# Mutating a minibinder against a CheW-like domain

The target is a CheW-like domain-containing protein from Gammaproteobacteria. Its binding site is a largely hydrophobic patch of strands and a short helical stretch, edged by loops.

Target sequence: MNDRKHPLTLLRDIEQRSLQNTRGLPQRAEARVRWRGIGFRIGNITLVAPLTQVHEILHYPKLTLVPGTLGWVKGLANIRGTLLPVMDLRGYLGQSVASLDTHSRIMVIQQENLNVGLLVDEVLGLKHFDPQEAVTRVKKLNEAVKPYIQGAFLQSDRTWYVFNMATLAEDPQFLQVAV

Starting binder, 76 residues: SLSLEERARRFKQKIKEYLENNDDYDDDDDDDDDDPEGFIRRTARSFLSLSDEELKKVFQQNPLFVALLAKFAAQQ

The two are predicted to dock like this:
């Protein structure tokens, strides 16, 4: 059975309207459109954010703490002369408070309504996915993560969950920093 | 619920009070790398020069930053 409204389903619908089951051979010169994102890890969950939603990756910066904020609010950092809020994404998503290790990184997210550094357990690099690798089921994710999951890919026996930073940026729960 | 305009005015008032209460005006220390509160004070001061329309854009585009800066300033 079909069922889910993934971003890749829209792309297939557009192609289907233009082709109508054509029997002809496609031209070899047509470029393939692959989905691109930045892979990252929160605990045991492998995730991927759309490439256009990630501005840069940083090592953990010096922070100025802001007392009276929730535990996942790490503070303010001076990044090349600009103040950046830094948030512990693992802690926000309801897992144990992240401890820093050598793999921890800050993903800088710049959305129209949000400029923030997200502490993650590891950045796994640039990932490419074909539309055929999309899967429609999202199982065994805790409920705190699910609202941000836009879809998933299965590649090399690993599920990569698409984490939509725009949804995070608009969530009032993420924007509420005070105790 | 306050309008963006009223929040901008209240934000500027908090920043003014913070700067008056923390009047270490030694601004020739470009050593932001070892005085992160000095950099916060300089950033806060720059917001007082913004028009209300410019500040509304900052609120719309940077709500986490505005909230954290206002809370930091209120506690100093």
């Amino acid at each position: 059975m079909n069922d889910r409204k993934h971003p890749l389903t829209l792309l297939r619908d557009i192609e289907q309207r233009s082709l109508q089951n054509t029997r002809g051979l496609p031209q070899r010169a047509e470029a393939r459109v692959r989905w691109r994102g930045i892979g990252f890890r929160i605990g045991n969950i492998t995730l991927v954010a759309p490439l256009t939603q990630v501005h840069e990756i940083l090592h953990y910066p010096k922070l100025t703490l802001v007392p009276g904020t929730l535990g996942w609010v790490k503070g303010l950092a001076n990044i090349r002369g600009t103040l950046l809020p830094v948030m512990d994404l693992r802690g926000y998503l309801g897992q144990s408070v992240a401890s820093l290790d050598t793999h921890s990184r800050i993903m800088v997210i710049q959305q129209e309504n949000l400029n923030v550094g997200l502490l993650v357990d590891e950045v796994l690099g640039l990932k490419h996915f074909d539309p055929q690798e999309a899967v429609t089921r999202v199982k065994k994710l805790n409920e705190a993560v699910k609202p941000y999951i836009q879809g998933a890919f299965l590649q090399s026996d690993r599920t990569w969950y698409v984490f939509n930073m725009a949804t995070l940026a608009e969530d009032p729960q993420f924007l509420q920093v005070a105790v | 619920s306050l309008s963006l305009e009223e929040r901008a005015r209240r934000f500027k008032q908090k920043i003014k009070e913070y700067l008056e209460n923390n009047d270490d005006y030694d601004d020739d220390d470009d050593d932001d790398d070892d005085d992160p509160e000095g950099f916060i004070r300089r950033t806060a001061r720059s917001f007082l020069s913004l028009s209300d329309e410019e500040l509304k854009k900052v609120f719309q585009q940077n709500p986490l930053f505005v909230a954290l800066l206002a809370k930091f300033a209120a506690q100093q």

The starting binder set helices 2 and 4 against the patch, around target L83 and P85, with an acidic loop near target K62. All structures and binding outcomes here were computed, and none was measured. Each mutant was built on the best design so far, the baseline, and compared with it. Mutations always refer to the binder.

## F39T, I40N and P63T

Binder F39 lay against target N78 and L83, I40 against T64 and L83, and P63 against N113. The triple mutant ranked worse. It could not be placed reliably on the target. Making both neighbors of L83 polar may have hurt, but the mutations were not separated.

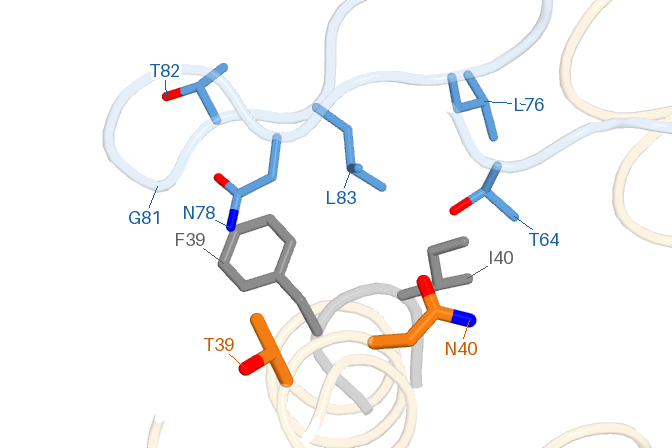
F39T and I40N overlaid on the earlier pose near target T64, N78 and L83, with old side chains gray, new ones orange and target residues blue. Only one of the repeated predictions is pictured each time, with dashes for its possible hydrogen bonds; the description keeps to bonds found in a majority of the models.

## I40D

This mutation changed only I40, the partner of target T64 and L83. It was predicted to bind much worse, and no convincing complex emerged. Burying a carboxylate against leucine probably costs hydration with nothing in return, which would fit the earlier asparagine result too.

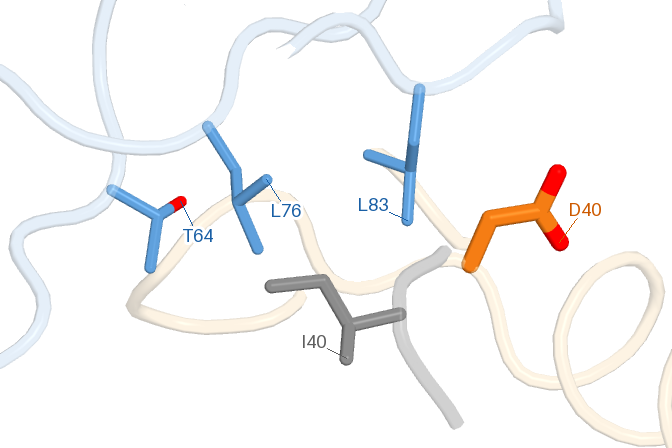
I40D overlaid on the earlier pose beside target T64, L76 and L83.

## K71L

K71, in binder helix 4, stretched across target V66, G68, T69 and A178. Leucine was predicted to improve binding, and K71L entered the baseline. L71 touched only A178, so broader contact was not the explanation. An uncharged, helix-friendly side chain may simply suit this mostly nonpolar edge.

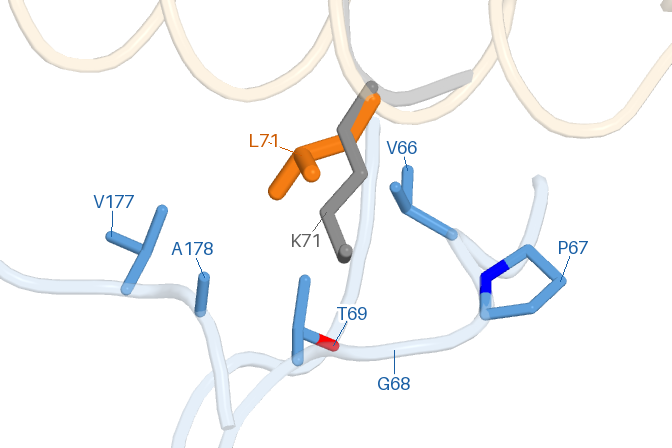
K71L beside target V66, G68, T69 and A178.

## P63A, L68R and L71Y

Binder P63 grazed target N113 and L175, L68 nestled among V66, V73, L76, P85 and V177, and L71 met A178. The mutant ranked much worse and had no dependable pose. Arginine in such greasy surroundings is the obvious suspect, though the other mutations may have contributed.

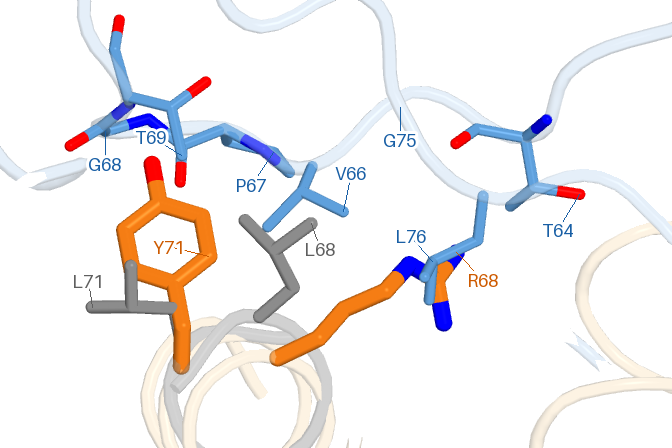
L68R and L71Y overlaid on the earlier pose near target V66, T69 and L76.

## D33Y and P63F

Both original residues were peripheral, with D33 brushing target K62 and P63 brushing N113 and L175. Together the aromatics were predicted to impair binding severely. The binder's placement became uncertain, which such faint original contacts do not explain.

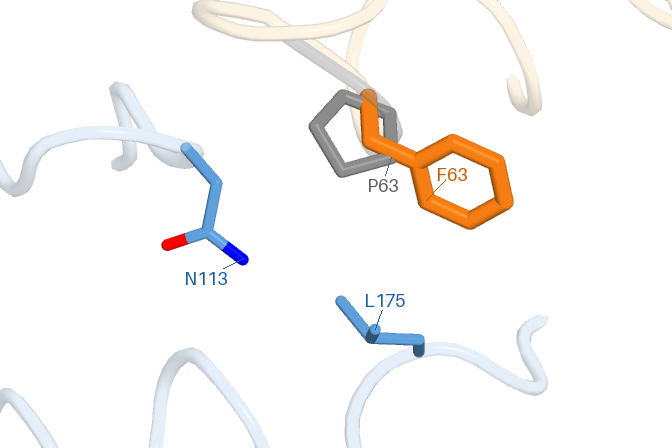
P63F near target N113 and L175.

## L68Q

Here L68 alone was replaced, in its niche among target V66, V73, L76, P85 and V177. The mutant was predicted to bind far worse, with no trustworthy binding mode. Glutamine is close to leucine in size, so the likely problem was a polar amide with few hydrogen-bond partners.

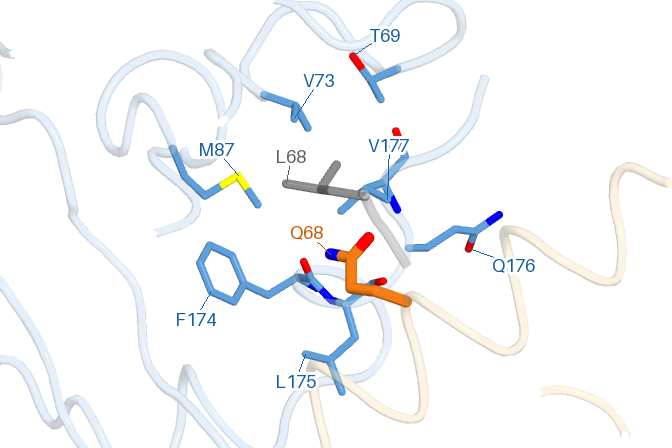
L68Q overlaid on the earlier pose near target V73, M87 and V177.

## T43I and Q61I

Binder T43 rested on target L83, while Q61 made a backbone-to-backbone hydrogen bond with L114. This pair ranked worse and left the pose unresolved. The contacts offer no clear cause, since isoleucine could in principle preserve both interactions.

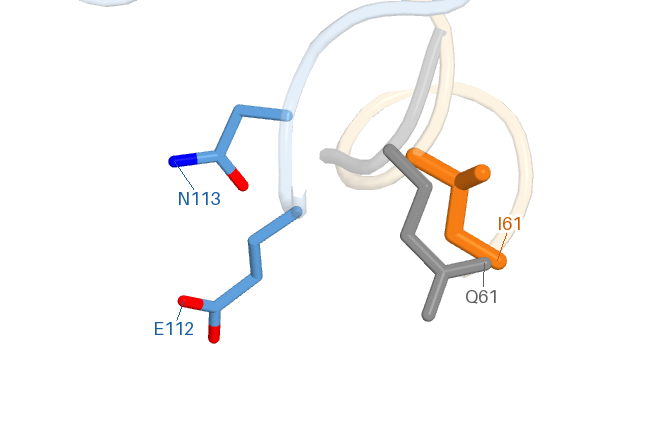
Q61I near target E112 and N113.

## D32K and F72M

D32 skimmed target N78, and F72 covered T64 and V66. The mutations were predicted to impair binding. K32 found no steady partner and M72 kept only V66, although binder D34 gained a salt bridge to target K62. Losing the ring's broad coverage may have mattered, but its effect was not isolated.

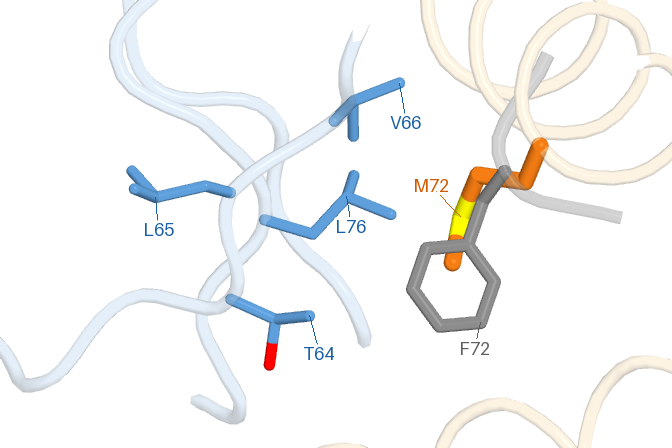
F72M beside target T64 and V66.

## Q61K and Q76N

Q61 held its backbone hydrogen bond to target L114, whereas binder Q76 had no lasting contact. The mutant ranked about level with the baseline and was not kept. K61 retained the bond, which needs no particular side chain, and N76 stayed unengaged. A salt bridge from binder D34 to target K62 appeared again, without evident benefit.

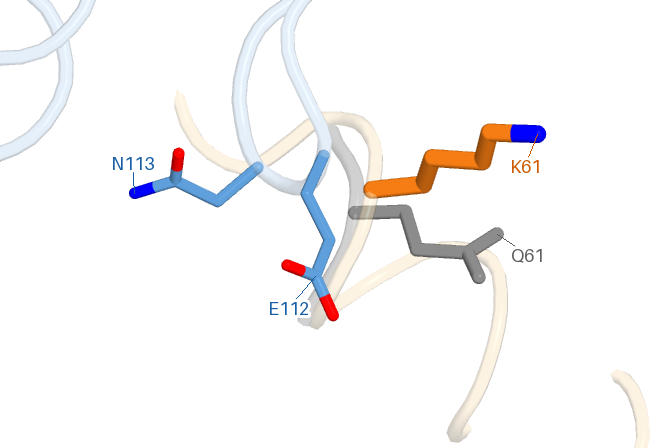
Q61K near target E112 and N113.

## D33K

Binder D33 made only glancing contact with target K62. Reversing its charge left predicted binding essentially unchanged, and the baseline stayed. K33 had no steady contact, and binder F65 slipped off target P85. The aspartate's charge apparently contributed little in this design.

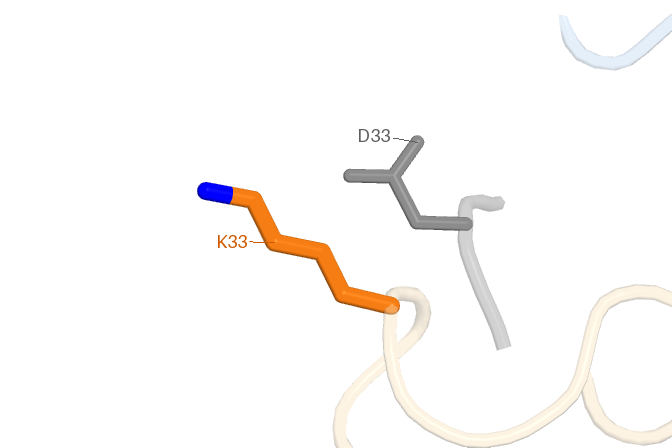
D33K with the old binder overlaid on the new pose and no target residue close enough to draw.

## D33L, F65W and F72W

D33 was still at the fringe of target K62, F65 sat on L83 and P85, and F72 lay over T64 and V66. The combination ranked far worse. No credible pose remained, perhaps because the tryptophans crowded the face of helix 4, though no mutation can be singled out.

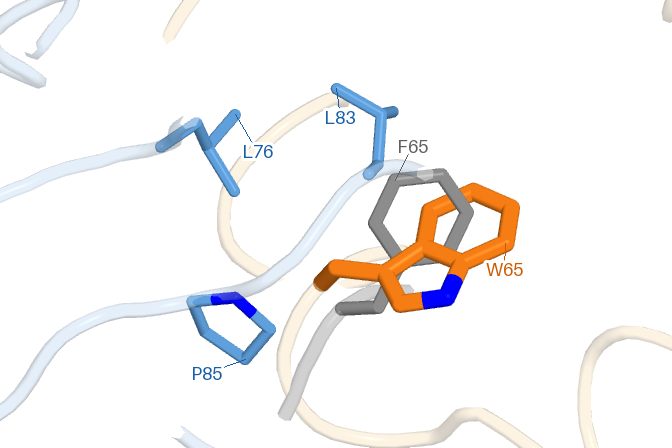
F65W beside target L76, L83 and P85.

## F39Y, P63Y and L68F

In the baseline, F39 contacted target N78, G81, T82 and L83, P63 grazed N113 and L175, and L68 filled its hydrophobic niche. Predicted binding was much worse, and the complex could not be modelled with confidence. Every replacement added bulk, so crowding is plausible, but where it arose is unknown.

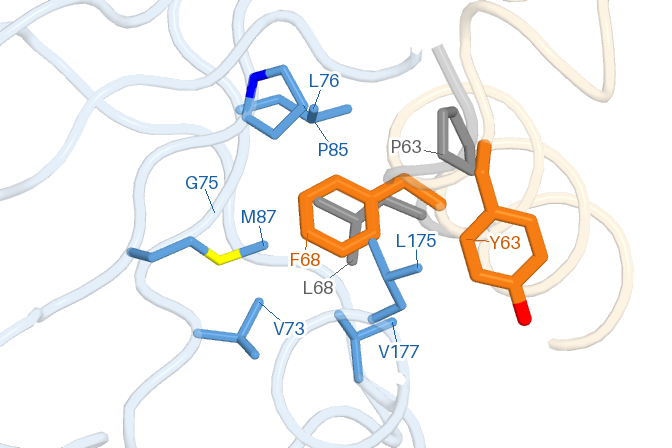
L68F and P63Y near target V73, L76, P85 and L175.

## P36V and F39A

P36, in binder helix 2, only just reached target T64, while F39 spanned N78, G81, T82 and L83. This mutant was predicted to bind better, and both mutations were carried forward.

V36 contacted target T64, L76, A77 and N78, and A39 retained N78 and L83. The binder's acidic loop also engaged: D32 hydrogen-bonded through backbone to N78, D33 bonded to the backbone of R80, and D34 leaned on K62. Binder L68 lost V73. Removing the ring may have let the helix and loop settle while valine supplied new packing, but the credit belongs to the pair.

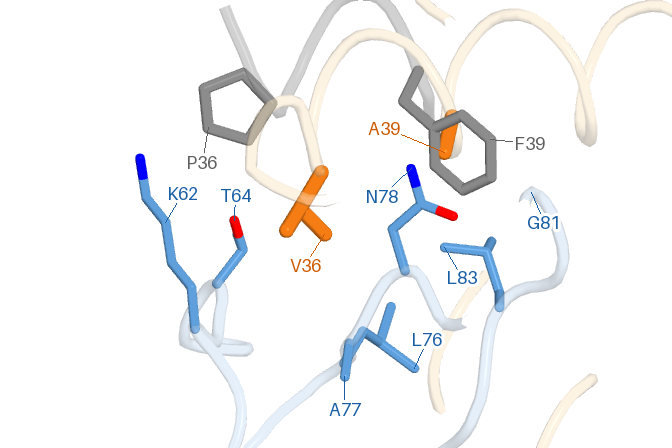
F39A and P36V beside target T64, L76, A77, N78 and L83.

## E37N and L64E

Binder E37 lightly met target T64, and L64 was surrounded by P85, M87, L114, V116, L175 and V177. The mutations were predicted to impair binding greatly, and no reliable pose was found. A charge in the hydrophobic pocket around position 64 is the likelier cause, although L64E was not tested alone.

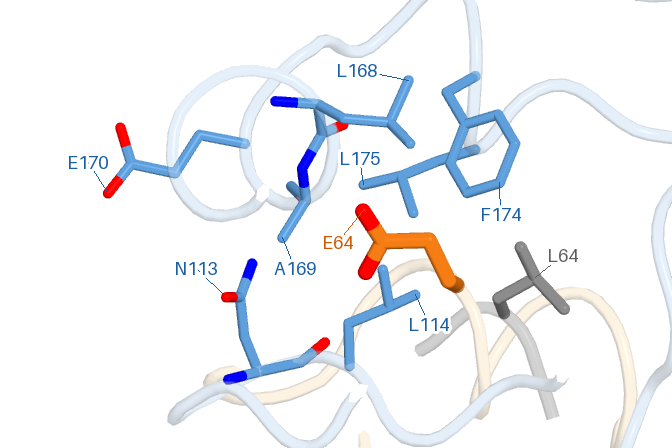
L64E overlaid on the earlier pose near target L114, F174 and L175.

## D34G, Q61K and F65L

D34 touched target K62 and made a backbone hydrogen bond to it, Q61 now only skirted E112, N113 and L114, and F65 lay on L76, L83 and P85. The mutant ranked better and became the baseline.

G34 kept the hydrogen bond, K61 remained marginal, and L65 touched just L83. Binder L68 regained target V73, while L64 lost V177. A smaller residue at 65 may have reseated helix 4, or glycine may have relaxed the loop, but neither was tested separately.

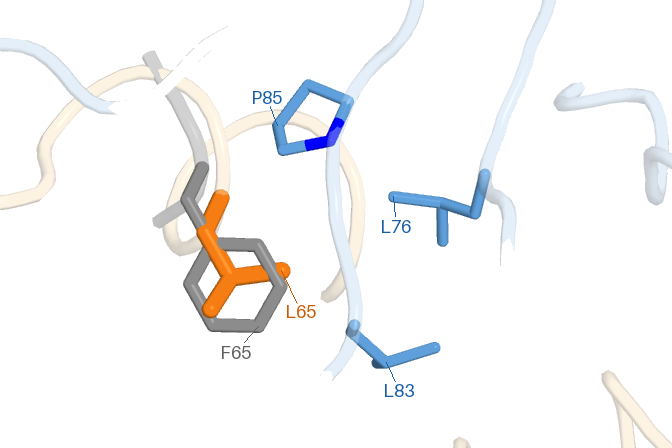
F65L beside target L76, L83 and P85.

## D35S

Binder D35 formed a backbone hydrogen bond with target N78. Serine made no appreciable difference to predicted binding and was not adopted. S35 kept the bond and G34 gained one to N78, while those from D32 to N78 and D33 to R80 disappeared. The loop seemed to swap one arrangement for a comparable one.

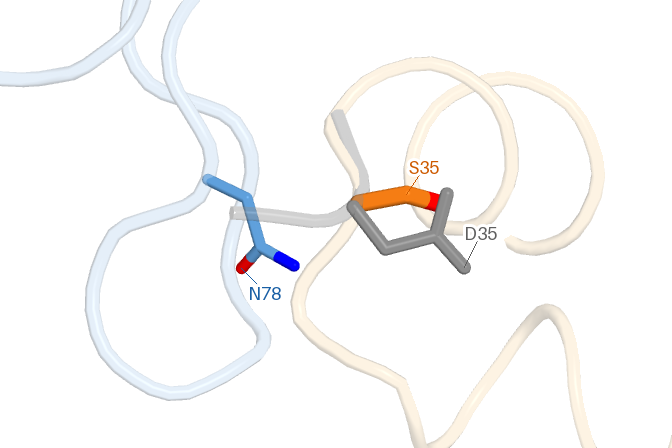
D35S beside target N78.

## The overall best design

The best design carried D34G, P36V, F39A, Q61K, F65L and K71L. It ranked far better than the start, with a confidently predicted interface.

Final sequence: SLSLEERARRFKQKIKEYLENNDDYDDDDDDDDGDVEGAIRRTARSFLSLSDEELKKVFQKNPLLVALLALFAAQQ

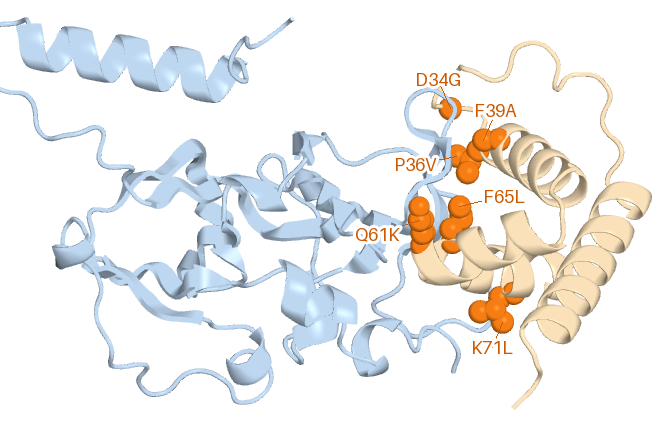
The final complex, with the target pale blue, the binder pale orange and side chains that differ from the start as orange spheres.

## What this target wants from a binder

The predictions favored a hydrophobic core of moderately sized side chains. Binder L68 sat among target V66, V73, L76, P85 and V177, and I40 against T64, L76 and L83; single mutations supported keeping both nonpolar. L64 filled the pocket formed by P85, M87, L114, V116, F174 and L175, and appeared to need the same chemistry.

Around that core, the models preferred leucine to lysine at 71, next to target A178, and retained F72 over T64 and V66 and T43 on L83. Valine at 36 with alanine at 39, and leucine at 65, were favored as parts of combinations. The binder's loop reached target K62, N78 and R80 largely through hydrogen bonds involving backbone, and tolerated some side-chain changes.

The predictions argued against polar or charged residues at 40 and 68, and probably 64. Added aromatic bulk and replacement of P63 also appeared only in mutants that ranked worse, though always alongside other mutations.